Tuning an antibody against a nucleoside phosphorylase

The target is a pyrimidine/purine nucleoside phosphorylase from an unclassified Gallionellaceae bacterium, and the binder is an antibody Fv. Nothing here has been tested at the bench: the structures and all changes in binding are computed predictions.

Target sequence: MSDKFDNVSVGKKANVFFDGKCVSHSVYFPDGSRKTCGVILPGSQLTFNVGAPELMEITAGTCSVKIAGESAFRTYAAGDSFKVAENGSFEIRTAADTVDYVCSFG

Starting design: VH: QVQLQESGPGLVKPSQTLSLTCTVSGGSISASFVSWSWIRQPPGKGLEWIGVIYTSGKTNYSPSLKSRVSISWDTSKNQFSLKLSSVTPADTAVYYCARRTFLDYSYVLDYWGQGTMVTVSS VL: QSALTQPPSVSGTPGQSVTISCAGANNNGNPNYDVSWYQQLPGTAPKLMIYKNNKRPSGIPDRFSGSKSGNTASLTISGLQAEDEADYYCASDIYGPYTVFGTGTKLTVL

Antibody residues carry a VH or VL label, and numbering runs sequentially along each chain.

The starting design sits across several strands and loops. In CDR-H1, VH Phe33 lies against target Tyr28, Phe29 and Pro30, while CDR-H2 hydrogen bonds to target Asp31 and CDR-H3 reaches target Tyr28, Gly32 and Arg34. CDR-L1 follows the target from Lys13 to Phe18, and CDR-L3 rests on target Gly51, Ala52 and Phe105. This design begins as the current lead, and each candidate is built from and compared with the lead of the moment.

1. The candidate combines VH Phe33 to Gly, VH Asn60 to Asp and VL Asn32 to Asp, and is predicted to impair binding severely. No reliable pose emerges, so the new contacts are unknown. Glycine removes the ring that covers target Tyr28, Phe29 and Pro30, and VL Asn32 loses the amide suited to bonding with the backbone of target Ala14. Either could contribute.

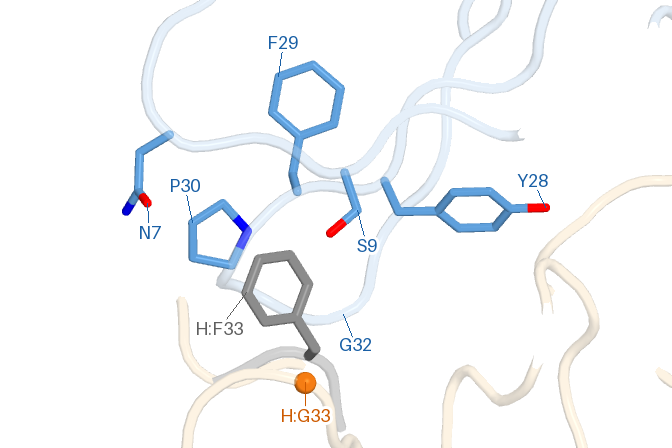
VH Phe33 to Gly, overlaid on the earlier pose near target Tyr28, Phe29 and Pro30, with the old side chain gray, the new residue orange and the target blue. The close-ups each come from a single predicted structure, whose polar contacts are dashed; the text goes by what most predictions agree on, which may be fewer bonds.

2. VH Thr55 to Asp, VH Tyr105 to Glu and VL Asn32 to Glu together bring a large predicted loss of binding. Again the model finds no convincing placement. VH Thr55 shares a backbone hydrogen bond with target Asp31, so an acid there may be repelled. VH Tyr105 only grazes the target, while the VL mutation again replaces the amide near target Ala14.

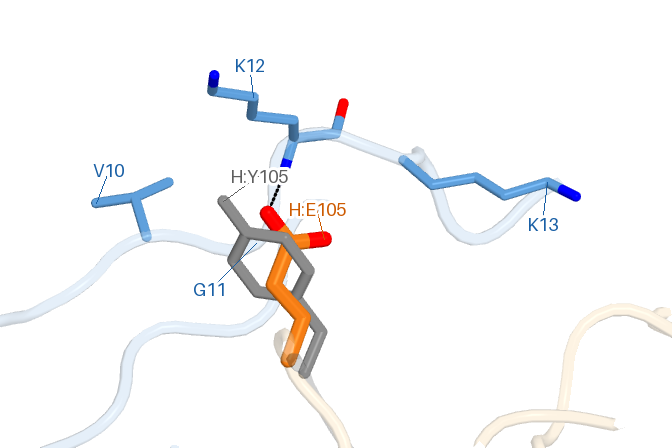
VH Tyr105 to Glu beside target Val10, Gly11, Lys12 and Lys13.

3. Pairing VH Leu103 to Lys with VH Tyr107 to Asp is predicted to improve binding, and this candidate becomes the current lead. VH position 103 makes no lasting contact either way, and VH Asp107 gives up the tyrosine's contacts with target Gly32 and Arg34. Any benefit seems indirect: VH Arg100 now bonds to the backbone of target Gly32, VL Gly96 to target Arg34, and VL Asn28 backbone to backbone with target Phe18.

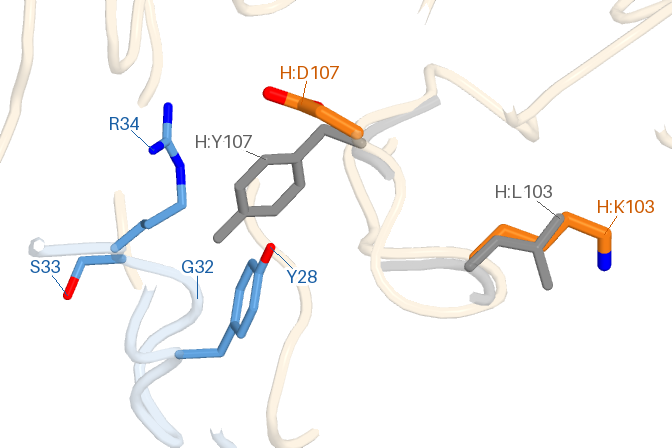
VH Tyr107 to Asp and VH Leu103 to Lys, with target Tyr28, Gly32 and Arg34.

4. With VH Ser35 to Val and VL Gly29 to Met, predicted binding is impaired. Both larger side chains find something to touch, valine at target Gly32 and methionine at target Val50. However, VH Arg100 loses its bond to target Gly32, and VL Asn28 its contact with target Phe17 and backbone bond to Phe18. The added bulk may displace more useful interactions.

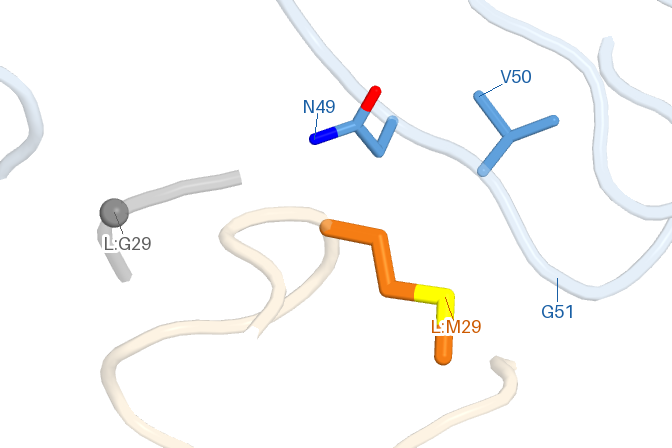
VL Gly29 to Met near target Asn49, Val50 and Gly51, with the old binder overlaid on the new pose.

5. Next come VH Asn60 to Leu and VL Pro97 to Lys, which are predicted to impair binding. Leucine reaches target Gly106, and lysine bonds to the backbone of target Phe105 but gives up proline's contact with Ala52. The bonds from VH Arg100 to target Gly32 and VL Asn28 to target Phe18 disappear. Proline's rigidity may help hold CDR-L3 in shape.

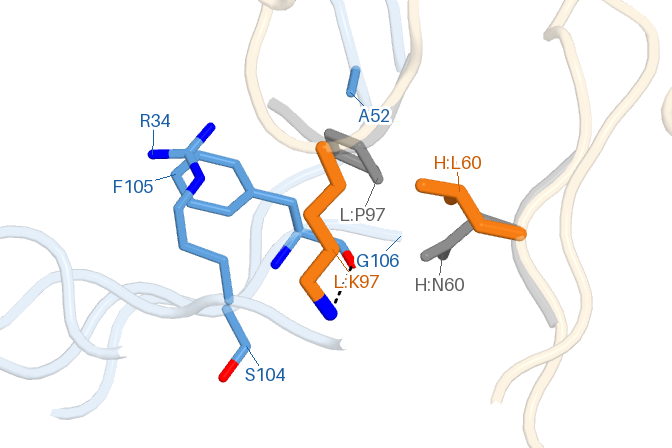
VL Pro97 to Lys and VH Asn60 to Leu, with target Ala52, Phe105 and Gly106.

6. VH Ser56 to Asn, VH Asn60 to Asp and VH Val108 to Ala improve predicted binding, and all are carried forward. VH Asn56 keeps serine's hydrogen bond to target Asp31, while the other mutated residues have little or no contact. Elsewhere, VH Thr55 and VL Asn30 gain bonds to the backbones of target Asp31 and Val16 respectively, and VL Tyr98 bonds to target Glu86. These may outweigh losses that include the VH Arg100 bond, though no single mutation can be credited.

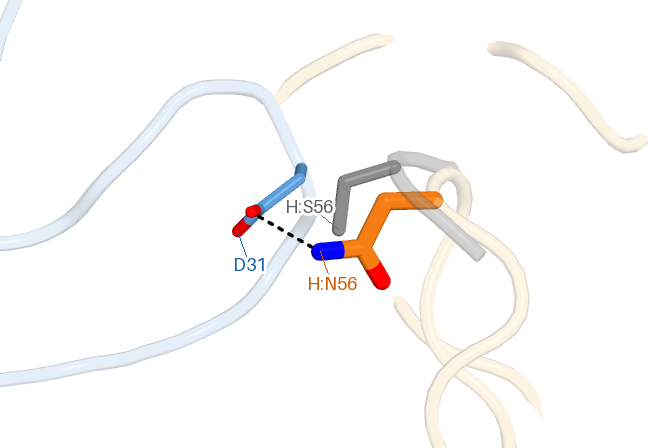
VH Ser56 to Asn next to target Asp31.

7. A steep drop in binding is predicted for VH Phe102 to Trp with VL Asn30 to Ser. Tryptophan keeps the contacts with target Tyr28 and Gly32 and adds a hydrogen bond. Serine, however, retains only target Phe17, abandoning asparagine's bonds to Asn15 and the Val16 backbone. VL Asn28 also loses its bond to target Phe18, making the shortened VL side chain the likelier cause.

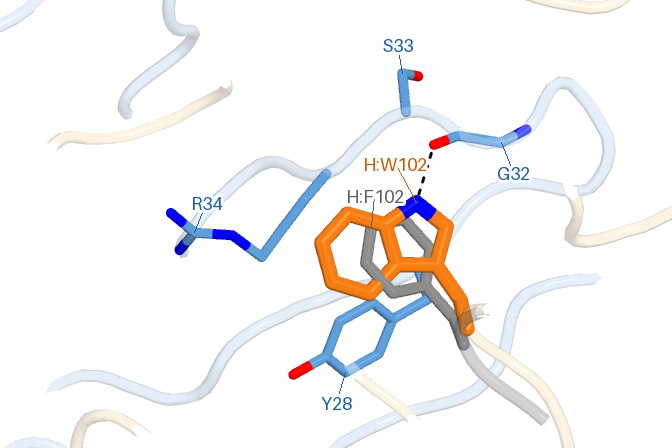
VH Phe102 to Trp among target Tyr28, Gly32, Ser33 and Arg34.

8. The candidate with VH Asp60 to Ser and VL Tyr98 to Gln is predicted to impair binding greatly. VH position 60 just brushes target Gly106 in both forms. The visible change is in CDR-L3, where tyrosine leans on target Ala52 and bonds to Glu86, and glutamine does neither. A flexible amide is probably a poor substitute for the broad ring.

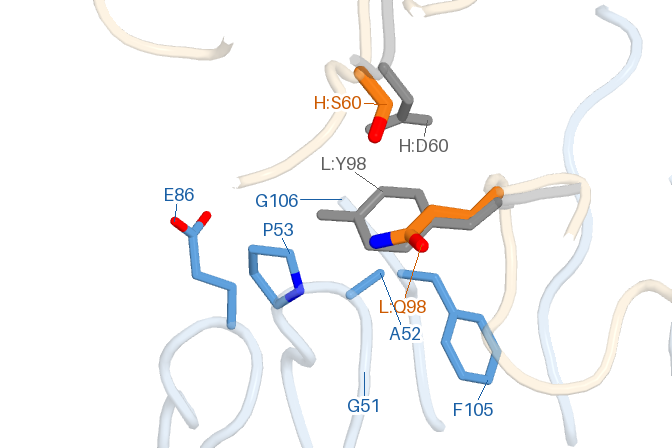
VL Tyr98 to Gln and VH Asp60 to Ser, with target Ala52, Glu86 and Gly106.

9. Changing VL Asn28 to Ile and VL Asn32 to Ala sharply impairs predicted binding. VL Asn28 nestles against target Phe17, Phe18 and Phe48 and bonds to the Asn49 backbone; isoleucine keeps none of this. Alanine trades target Lys13 and Ala14 for Asn15 and Arg34 as the pose shifts. The amides may be what holds this loop in register.

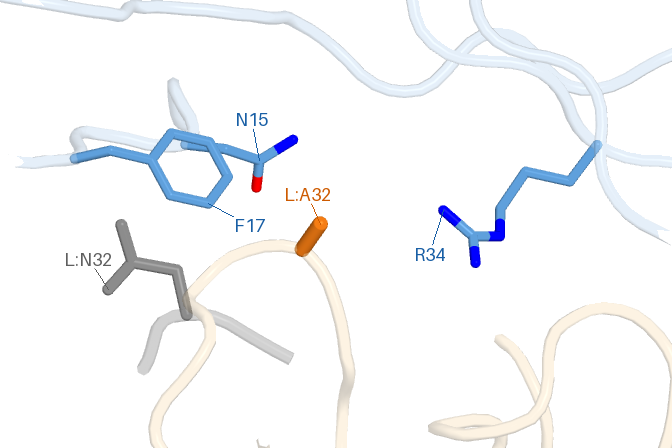
VL Asn32 to Ala near target Asn15, Phe17 and Arg34, with the old binder overlaid on the new pose.

10. VH Asp60 to Ile and VL Pro31 to Arg leave predicted binding essentially unchanged, so the current lead stays. Isoleucine sits more firmly on target Gly106, while arginine, like proline, only skims target Val16. Gains and losses elsewhere appear to cancel. Both positions seem tolerant, which suggests VH position 60 is not the main problem in earlier candidates that alter it.

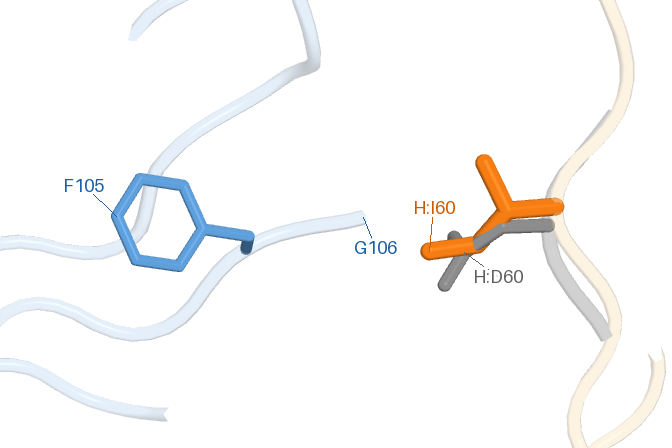
VH Asp60 to Ile beside target Phe105 and Gly106.

11. Combining VL Gly29 to Ser, VL Tyr33 to Asp and VL Asp93 to Val is predicted to impair binding heavily. None of the replacements keeps a stable contact. Valine cannot form the salt bridge from VL Asp93 to target Arg34, and CDR-L1 loses bonds to the backbones of target Val16 and Phe18. As in candidate 4, replacing the glycine may disturb the loop.

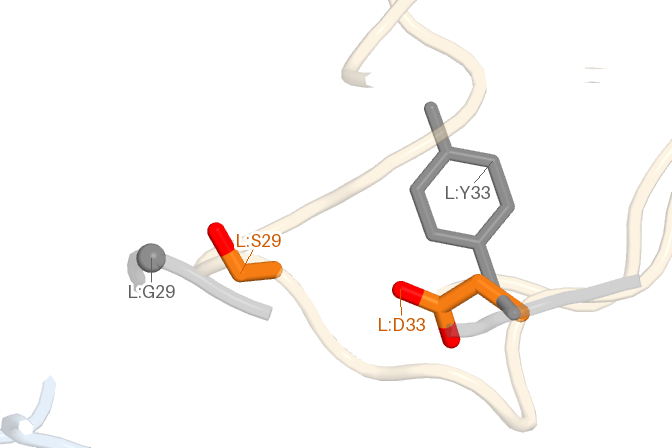
VL Gly29 to Ser and VL Tyr33 to Asp, with the old binder overlaid on the new pose and no target residue close enough to draw.

12. Predicted binding is impaired by VH Phe33 to Gly, VH Asn56 to Ser and VL Pro31 to Thr. Serine still bonds to target Asp31, and threonine loses only a marginal contact. Glycine preserves the backbone bond to target Pro30 but cannot cover Tyr28, Phe29 and Pro30. As in candidate 1, the missing ring is a plausible cause.

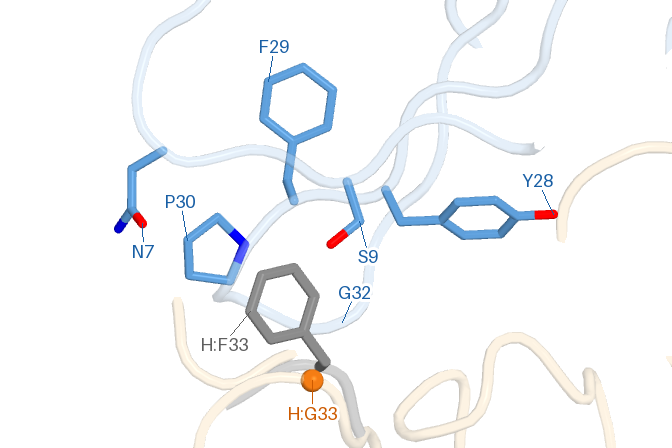
VH Phe33 to Gly against target Tyr28, Phe29 and Pro30.

13. For VH Ser32 to Ala with VL Asn28 to Thr, the prediction is badly impaired binding. Alanine rests on target Pro30 just as serine does. Threonine loses all of asparagine's contacts, and nearby VL Asn30 lets go of target Asn15 and its bond to Val16. Together with candidate 9, this suggests that a beta-branched residue, even a polar one, cannot replace VL Asn28.

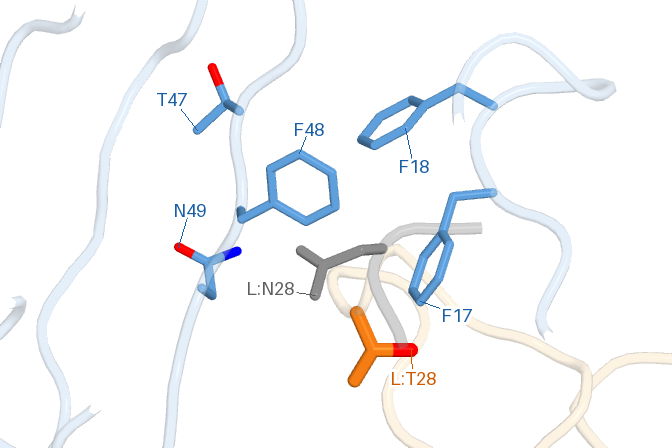
VL Asn28 to Thr near target Phe17, Phe18, Phe48 and Asn49.

14. VH Thr59 to Ala and VL Asp34 to Phe are predicted to improve binding, and both join the current lead. VH position 59 stays clear of the target. Phenylalanine replaces a salt bridge to target Lys13 with packing, perhaps profitably because an exposed ion pair competes with water and lysine has a long nonpolar stem. VH Arg100 regains its bond to target Gly32 and VH Phe102 reaches target Arg34, although the bond from VL Tyr98 to target Glu86 goes.

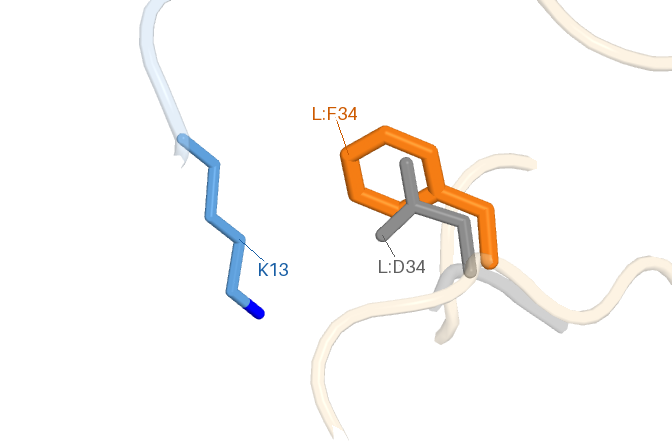
VL Asp34 to Phe beside target Lys13.

15. Introducing VH Ser32 to Val, VH Ser35 to His and VL Pro97 to Met is predicted to impair binding drastically. No dependable pose is found, so the cause is uncertain. Larger residues may crowd target Pro30 and Gly32, and CDR-L3 again loses the proline that rests on target Ala52 and Phe105.

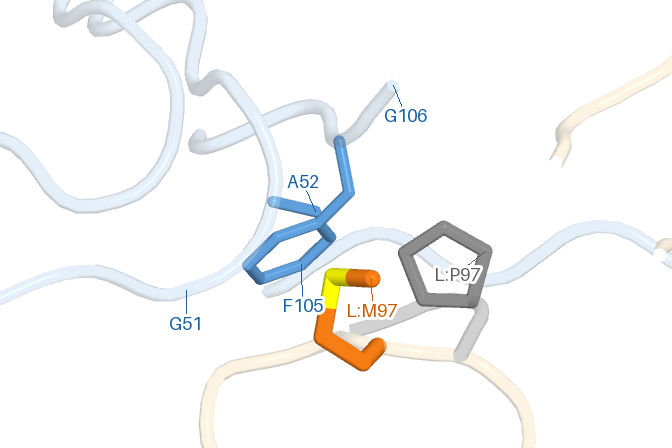
VL Pro97 to Met, overlaid on the earlier pose near target Gly51, Ala52 and Phe105.

The best design is candidate 14, which also carries the mutations of candidates 3 and 6. It is predicted to bind far better than the start, with a confidently modelled interface in which VH Asp107 now hydrogen bonds to target Tyr28.

Final design: VH: QVQLQESGPGLVKPSQTLSLTCTVSGGSISASFVSWSWIRQPPGKGLEWIGVIYTNGKADYSPSLKSRVSISWDTSKNQFSLKLSSVTPADTAVYYCARRTFKDYSDALDYWGQGTMVTVSS VL: QSALTQPPSVSGTPGQSVTISCAGANNNGNPNYFVSWYQQLPGTAPKLMIYKNNKRPSGIPDRFSGSKSGNTASLTISGLQAEDEADYYCASDIYGPYTVFGTGTKLTVL

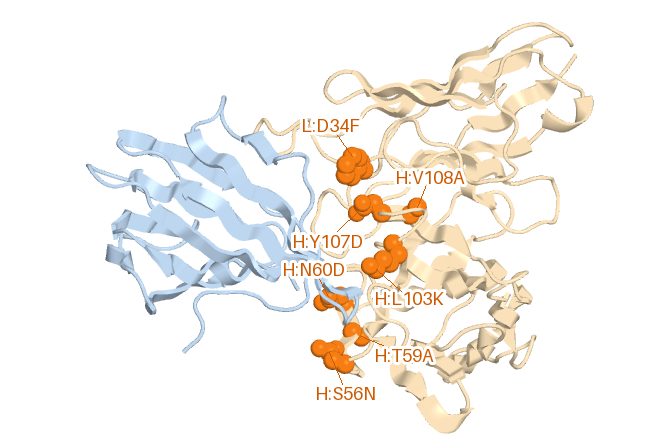
The final complex, with the target pale blue, the binder pale orange and side chains that differ from the start as orange spheres.

So what does this target want? Mutations always come in groups here, so each preference is an inference. Along target Lys13 to Phe18 and at Asn49, the predictions favor hydrogen-bonding amides at VL Asn28, Asn30 and Asn32, a flexible VL Gly29, and an aromatic VL Phe34 against the lysine. Around target Tyr28 to Arg34, they favor rings at VH Phe33 and Phe102, neutral polar residues at VH Thr55 and Asn56 facing the target's Asp31, and an acid at VL Asp93 for its Arg34. Near target Ala52 and Phe105, they favor the rings of VL Pro97 and Tyr98.

The predictions argue against replacing the CDR-L1 asparagines, stripping the ring from VH Phe33, or enlarging VH Ser35 and VL Gly29. Above all, they disfavor buying a new contact at the cost of the hydrogen bonds between CDR-L1 and the target's backbone.